# Nanobody design against an Enterococcus DUF2969 family protein

This site on a DUF2969 family protein from Enterococcus posed a mixed chemical problem. A binder had to satisfy the backbone hydrogen-bonding groups of a strand while covering a helix on which isoleucines lay among acidic and basic side chains. Binding was never measured; all structures and effects here came from a structure prediction model.

Target sequence: MAKKNKDIQVQIQDAQKQVNGKTIEVIQLVIGKKIIGELIPDGKNFQIFVDGNSLGAAKSLDDGIEAVIRNWNLHD

Starting nanobody: EVQLVESGGGLVQPGRSLTLSCAASGFTMNENIIGWYRQAPGKQRELVAAIKGNILVYADSVKGRFTISRDNAKNSIYLQMNSLRPEDTALYYCAAFIRVTDETYWGQGTQVTVSS

Predicted starting complex, target first:
């Protein structure tokens, strides 16, 4: 498949979301114009979300990015 | 004994290019996320770019100007920095998250200064 031999570029960006009337800071991973996952800082950890579903917590930003990427590879 | 050694930093004029290198030892890169962070004086450390397999991650601030790459034979990653701006001035760190140890490892950093 052509996808296996192409580099996939992911943009990481900061954004804000309204959750229960509160503004929270989120870190979004984006391919093209599609958000493939979000990380929400929570103390020293990051909560991982894909399509509104929690995938658990990450111990670091790198761990969170890896988890989102792994989820993307499984559902691509 | 994971080690990350950065090189390639220096003083350059705005608009010029620079290539950073990070040589890794104690792990293989293919299954791990490895990348570049930077920290300017008085600012928080921020992700610049990272690579895992064929997936390349870029911060919005460097999109289109910086390119991360990997050479598995040399167990190294590179950061090609084009169209450098004064705001790119920072200490640049190589970092790797190693799944087996569940830890992030950091190099000592290499200084990039973009000044007229």
């Amino acid at each position: 498949m052509a996808k296996k031999n192409k580099d996939i570029q992911v943009q990481i960006q900061d954004a804000q979301k309204q959750v229960n009337g509160k503004t929270i800071e989120v870190i979004q991973l984006v391919i093209g114009k599609k958000i493939i996952g979000e990380l929400i800082p929570d103390g020293k950890n990051f909560q991982i979300f894909v399509d509104g579903n929690s995938l658990g917590a990450a111990k670091s930003l790198d761990d969170g990015i890896e988890a989102v990427i792994r989820n993307w590879n499984l559902h691509d | 004994e994971v080690q990350l050694v950065e090189s390639g930093g220096g003083l350059v004029q705005p608009g010029r290019s620079l290539t950073l290198s990070c040589a890794a030892s104690g792990f293989t890169m293919n299954e791990n996320i490895i990348g570049w962070y930077r920290q300017a004086p008085g600012k928080q450390r921020e992700l610049v770019a990272a690579i895992k397999g064929n997936i390349l991650v870029y911060a919005d601030s460097v999109k289109g100007r910086f390119t991360i790459s990997r050479d598995n034979a040399k167990n190294s990653i590179y950061l090609q920095m084009n169209s450098l701006r004064p705001e790119d001035t920072a200490l640049y760190y190589c970092a790797a998250f190693i799944r087996v140890t569940d830890e992030t490892y950091w190099g000592q950093g290499t200084q990039v200064t973009v000044s007229s």

Numbering ran sequentially along each chain, without an antibody scheme. All replacements were in the binder, and each mutant was compared with the baseline, the best design up to that point.

1. The first mutant had tryptophan in place of Asn54 and isoleucine in place of Tyr58, both in CDR2. Asn54 had hydrogen-bonded to the backbone of target Lys6 and Ile8, while Tyr58 lay against target Gln9 and paired backbones with Val10 and Ile12. Predicted consequence: greatly weakened binding. No reliable complex emerged. Strand pairing may have been disturbed, though neither replacement could be blamed alone.

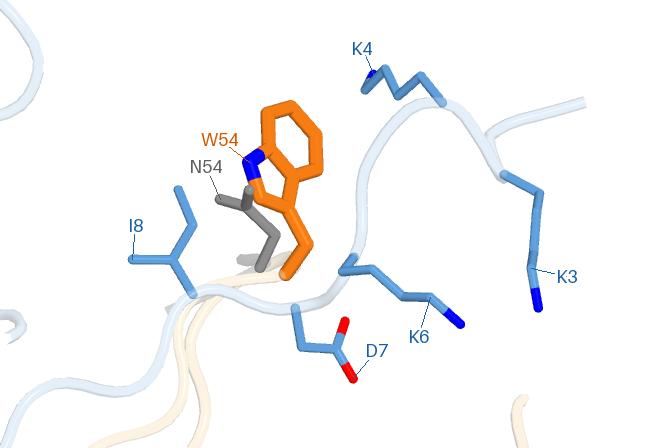
Tryptophan in place of Asn54 near target Lys6, Asp7 and Ile8, with the old side chain gray, the new one orange and target residues blue. Each close-up shows one of several predicted models, with close polar atoms joined by dashes; the description keeps to bonds found in a majority of the models.

2. Lysine in place of Tyr58, beside target Gln9, came with methionine in place of Phe97, a CDR3 residue that had rested on Asp62, Asp63 and Glu66 of the target helix. The pair was expected to weaken binding severely. The model could not place the binder with confidence, perhaps because flexible chains supported the interface less well than the rings had.

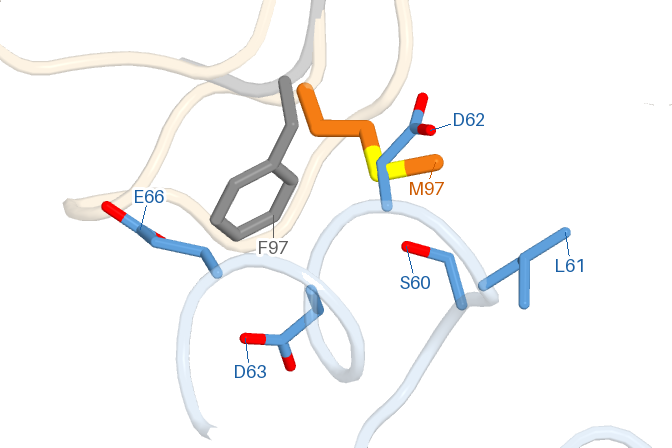
Methionine in place of Phe97, overlaid on the baseline pose, near target Asp62, Asp63 and Glu66.

3. CDR3 received threonine in place of Ala95, which had only grazed target Asp62, and asparagine in place of Phe97, which had covered the helix's acidic patch. With these replacements, the modelled association seemed to deteriorate sharply. No dependable pose remained. A small polar amide plausibly could not supply the packing of the ring, although threonine may also have contributed.

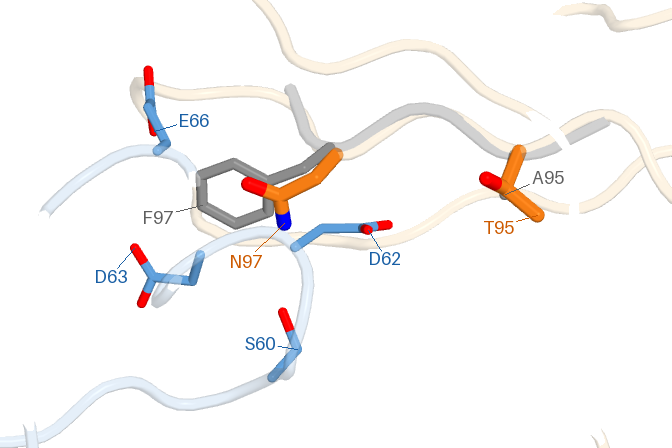
Asparagine in place of Phe97 and threonine in place of Ala95, overlaid on the baseline pose, near target Asp62, Asp63 and Glu66.

4. This mutant had alanine in place of Met29, a CDR1 residue without lasting target contact, and asparagine in place of Asp102 in CDR3. Asp102 had formed a salt bridge with target Lys59 while lying near target Asp63. Computed consequence: roughly preserved binding, and the baseline stayed. Asn102 kept a backbone hydrogen bond to target Lys59 but lost the bridge and packing. Shedding an attraction and a repulsion together may have balanced out.

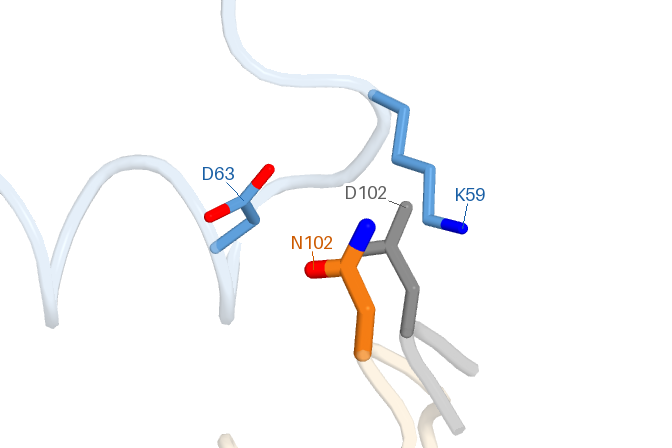
Asparagine in place of Asp102 near target Lys59 and Asp63.

5. Tyrosine in place of Met29, outside the interface, accompanied aspartate in place of Asn54, the partner of the target's Lys6 backbone. These replacements were expected to weaken binding. Tyr29 found no steady partner. Asp54 still paired with target Ile8, but lost the Lys6 bond and sat near target Asp7. The likely cost was trading an amide, which can donate hydrogen bonds, for a carboxylate beside another negative charge.

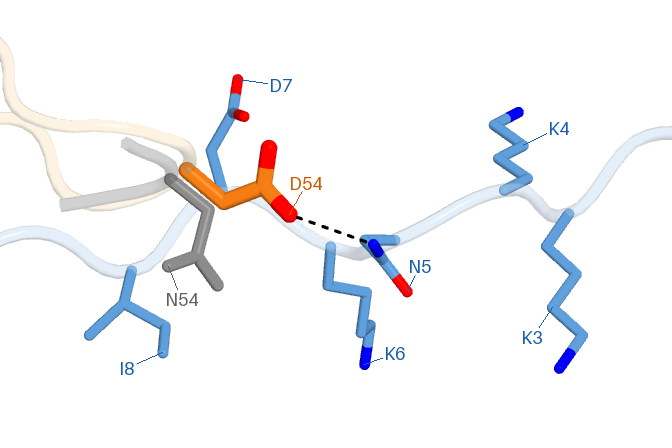
Aspartate in place of Asn54 near target Lys6, Asp7 and Ile8.

6. CDR2 received histidine in place of Ile55 and glycine in place of Leu56. Ile55 had touched target Ile69 and Trp72; Leu56 had touched target Asp7 and paired with the Ile8 and Val10 backbone. With both replacements, the predicted association seemed to deteriorate greatly. The binder's position became uncertain. Histidine probably suited the hydrophobic patch poorly, and glycine may have loosened the pairing strand.

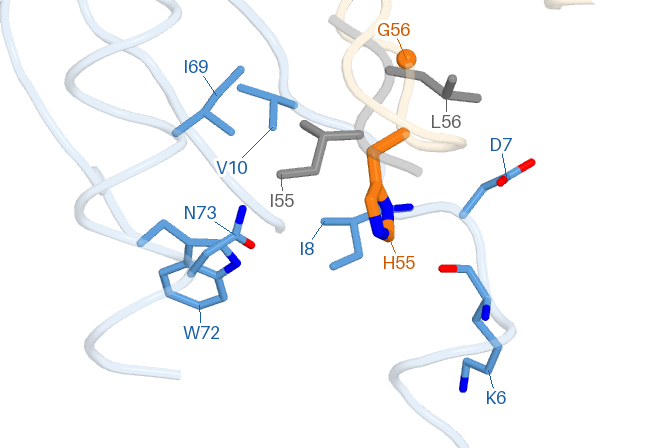
Histidine in place of Ile55 and glycine in place of Leu56, overlaid on the baseline pose, near target Asp7, Ile8, Ile69 and Trp72.

7. Tryptophan was put in place of both Ile33 and Phe97. Ile33, in CDR1, had contacted target Ile65 and Glu66, next to the acidic patch under the binder's Phe97. Predicted consequence: weakened binding. Trp33 reached target Ile65 and Ile69, and Trp97 met target Ser60, Asp62 and Asp63, so neither touched Glu66. Binder Tyr37 and Asp102 also lost contacts, suggesting that the bulky rings displaced their neighbours.

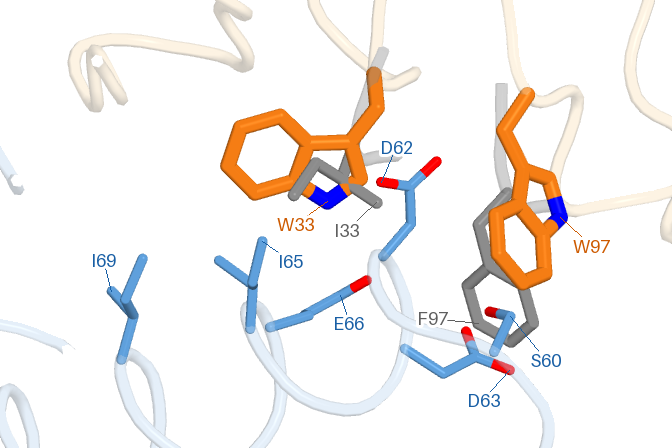
Tryptophan in place of Ile33 and Phe97 near target Asp62, Ile65, Glu66 and Ile69.

8. Lysine in place of Ile33, which had leaned on target Ile65 and Glu66, was combined with leucine in place of Tyr58, next to target Gln9. The combination was expected to weaken binding greatly. There was no trustworthy pose to inspect. Burying a charge against target Ile65 was one possible cost, but the leucine's share was unknown.

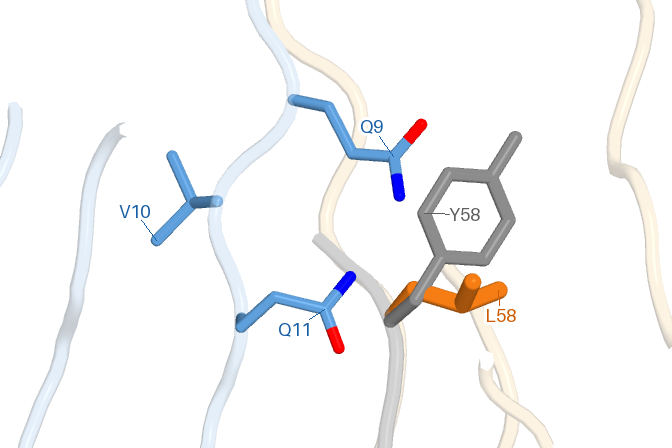
Leucine in place of Tyr58 near target Gln9, Val10 and Gln11.

9. CDR2 received leucine in place of Lys52 and threonine in place of Tyr58, the neighbour of target Gln9. Lys52 had formed a salt bridge with target Glu66 but lay close to target Arg70. With these replacements, the modelled association seemed to improve, and this mutant became the baseline. Leu52 settled against target Ile69, and Thr58 kept the backbone pairing. Binder Ile55 and Leu56 gained contact with target Ile8 and Gln9, respectively. Hydrophobic packing and relief of repulsion may have outweighed the lost bridge, while threonine generally suits strands.

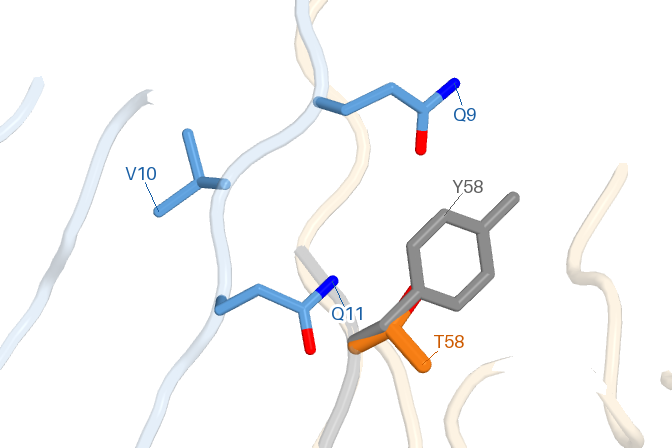
Threonine in place of Tyr58 near target Gln9, Val10 and Gln11.

10. Isoleucine was put in place of both Leu52, which had touched target Ile69, and Phe97, over the acidic patch. Computed consequence: greatly weakened binding. The model settled on no clear arrangement. Since both positions stayed hydrophobic, shape was the likelier problem: isoleucine branches next to the backbone and may have fitted poorly at either site.

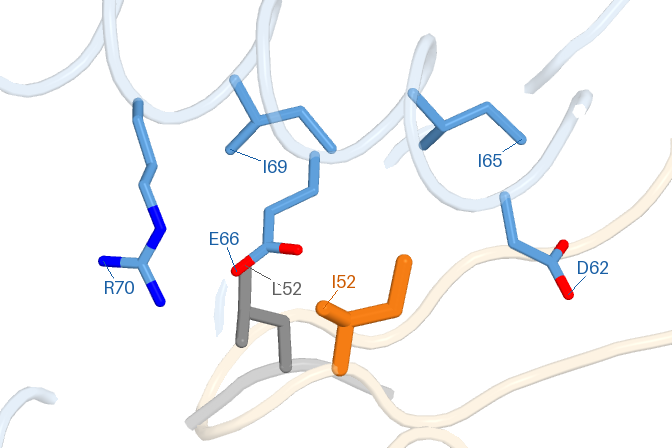
Isoleucine in place of Leu52 near target Glu66, Ile69 and Arg70.

11. Isoleucine in place of Leu52 was next paired with aspartate in place of Asn54, altering the partners of target Ile69 and Lys6. This was expected to weaken binding severely. New contacts could not be assigned reliably. Each replacement had already appeared in a poorer mutant, so altered branching and charge repulsion may both have mattered.

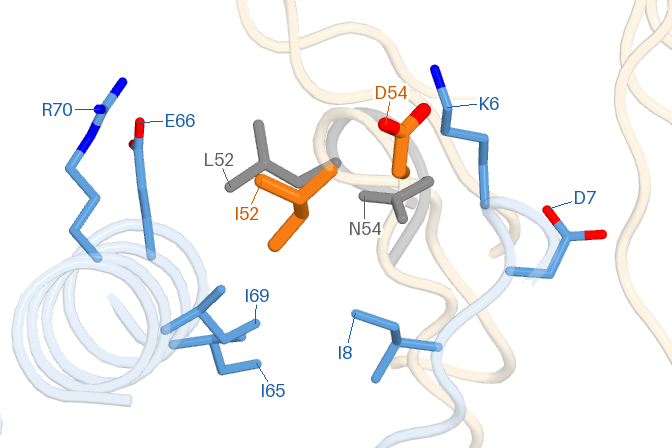
Aspartate in place of Asn54 and isoleucine in place of Leu52 near target Lys6, Asp7 and Ile69.

12. This mutant had tryptophan in place of Ile33, then touching target Ile65, and tyrosine in place of Thr58, paired with target Val10 and Ile12. With both, the predicted association seemed to deteriorate. Trp33 still met target Ile65, while Tyr58 regained target Gln9 and added a backbone hydrogen bond to Gln11. However, binder Leu47, Val57 and Phe97 lost their packing against target Ile12, Val10 and Glu66, respectively. The larger residues apparently gained local contacts at the expense of overall fit.

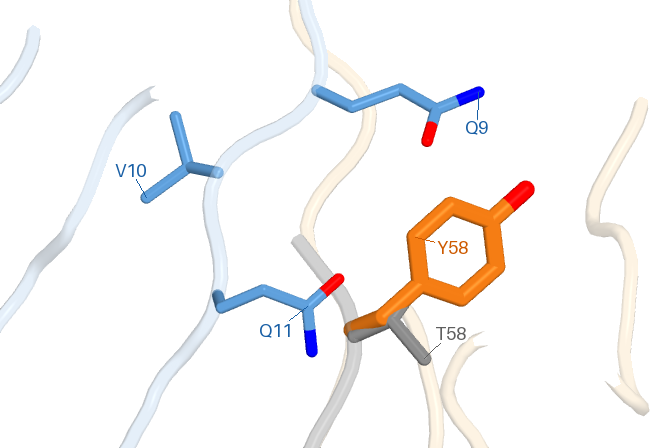
Tyrosine in place of Thr58 near target Gln9, Val10 and Gln11.

13. Aspartate in place of Asn54 came with histidine in place of Thr104 in CDR3. The old residues had hydrogen-bonded to the target's Lys6 backbone and Ser60, respectively. Predicted consequence: greatly weakened binding. No convincing complex was obtained, possibly because polar anchors in both CDR2 and CDR3 were disturbed at once.

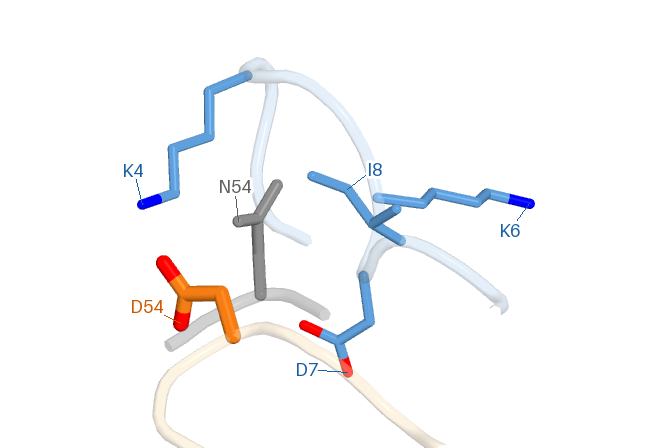
Aspartate in place of Asn54 near target Lys4, Lys6, Asp7 and Ile8.

14. Serine in place of Asn54, by target Lys6, accompanied phenylalanine in place of Leu56, which had lain against target Asp7 and Gln9. The pair was expected to weaken binding sharply. The pose was unresolved. Serine may have been too short for the asparagine's hydrogen bond, or the ring too bulky beside the strand.

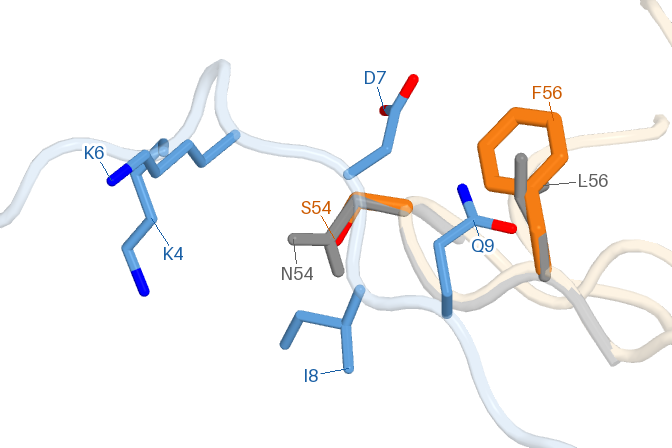
Phenylalanine in place of Leu56 and serine in place of Asn54 near target Lys6, Asp7 and Gln9.

15. Leucine was put in place of both Ile33, against target Ile65, and Phe97, against target Asp62, Asp63 and Glu66. With these replacements, the computed association seemed to improve, and this mutant became the baseline. Leu33 reached target Asp62 as well as Ile65, and Leu97 kept the ring's partners. Binder Glu31 and Leu52 engaged target Arg70, and binder Thr104 hydrogen-bonded to target Asp62, although binder Arg99 lost its salt bridge to target Glu66. Together, the leucines probably let the loops sit more snugly on the helix.

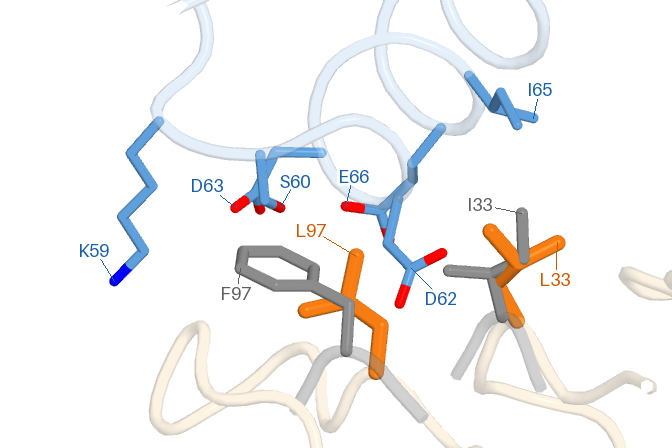
Leucine in place of Phe97 and Ile33 near target Asp62, Asp63, Ile65 and Glu66.

16. Valine in place of Ile34, a CDR1 residue without steady target contact, came with tryptophan in place of Leu97, over the acidic patch. Predicted consequence: greatly weakened binding. Val34 stayed out of the interface, and Trp97 touched target Asp62 and Glu66 but no longer Asp63. Binder Glu31 and Leu52 lost hold of target Arg70. Excess bulk at position 97 was the likely cause, though an indirect effect of valine could not be excluded.

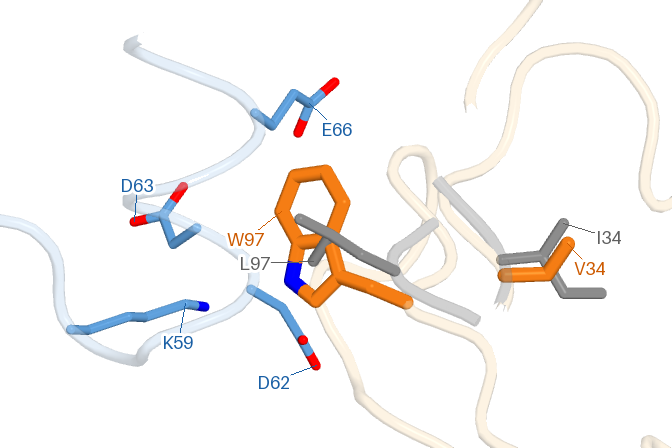
Tryptophan in place of Leu97 and valine in place of Ile34 near target Asp62, Asp63 and Glu66.

The best design was mutant 15, carrying Leu33, Leu52, Thr58 and Leu97. It was predicted to bind far better than the starting nanobody, with moderate confidence in its interface.

Final sequence: EVQLVESGGGLVQPGRSLTLSCAASGFTMNENLIGWYRQAPGKQRELVAAILGNILVTADSVKGRFTISRDNAKNSIYLQMNSLRPEDTALYYCAALIRVTDETYWGQGTQVTVSS

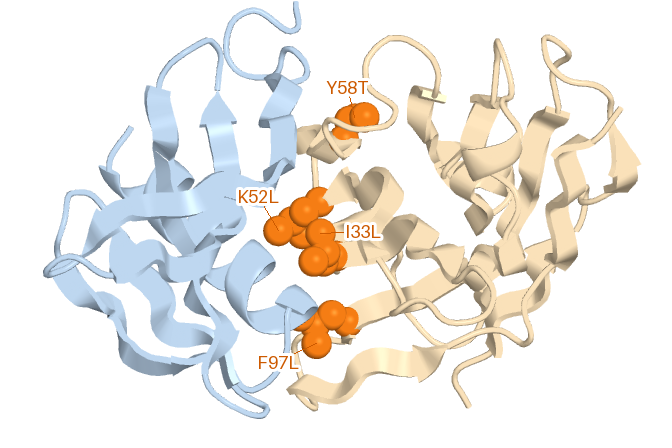
The whole final complex, with the target pale blue, the binder pale orange and side chains that differ from the start as orange spheres.

The predictions favored a binder that paired its backbone at positions 54, 56, 58 and 60 with target Ile8, Val10 and Ile12. Along that binder strand they favored a neutral amide at 54, aliphatic residues at 55 to 57 and compact threonine at 58. Against the target helix, they favored leucine at binder positions 33, 52 and 97, supported by hydrogen bonds from binder Tyr37 and Thr104 to target Asp62. Close packing appeared to matter more than salt bridges to target Glu66.

The modelled results argued against tryptophan at binder positions 33 or 97, lysine at 33, isoleucine at 52, and methionine, asparagine or isoleucine at 97. They also discouraged disturbing binder residues 54 to 56, particularly by placing an acid near target Asp7. Because replacements always came in pairs, each single-position preference remained an inference.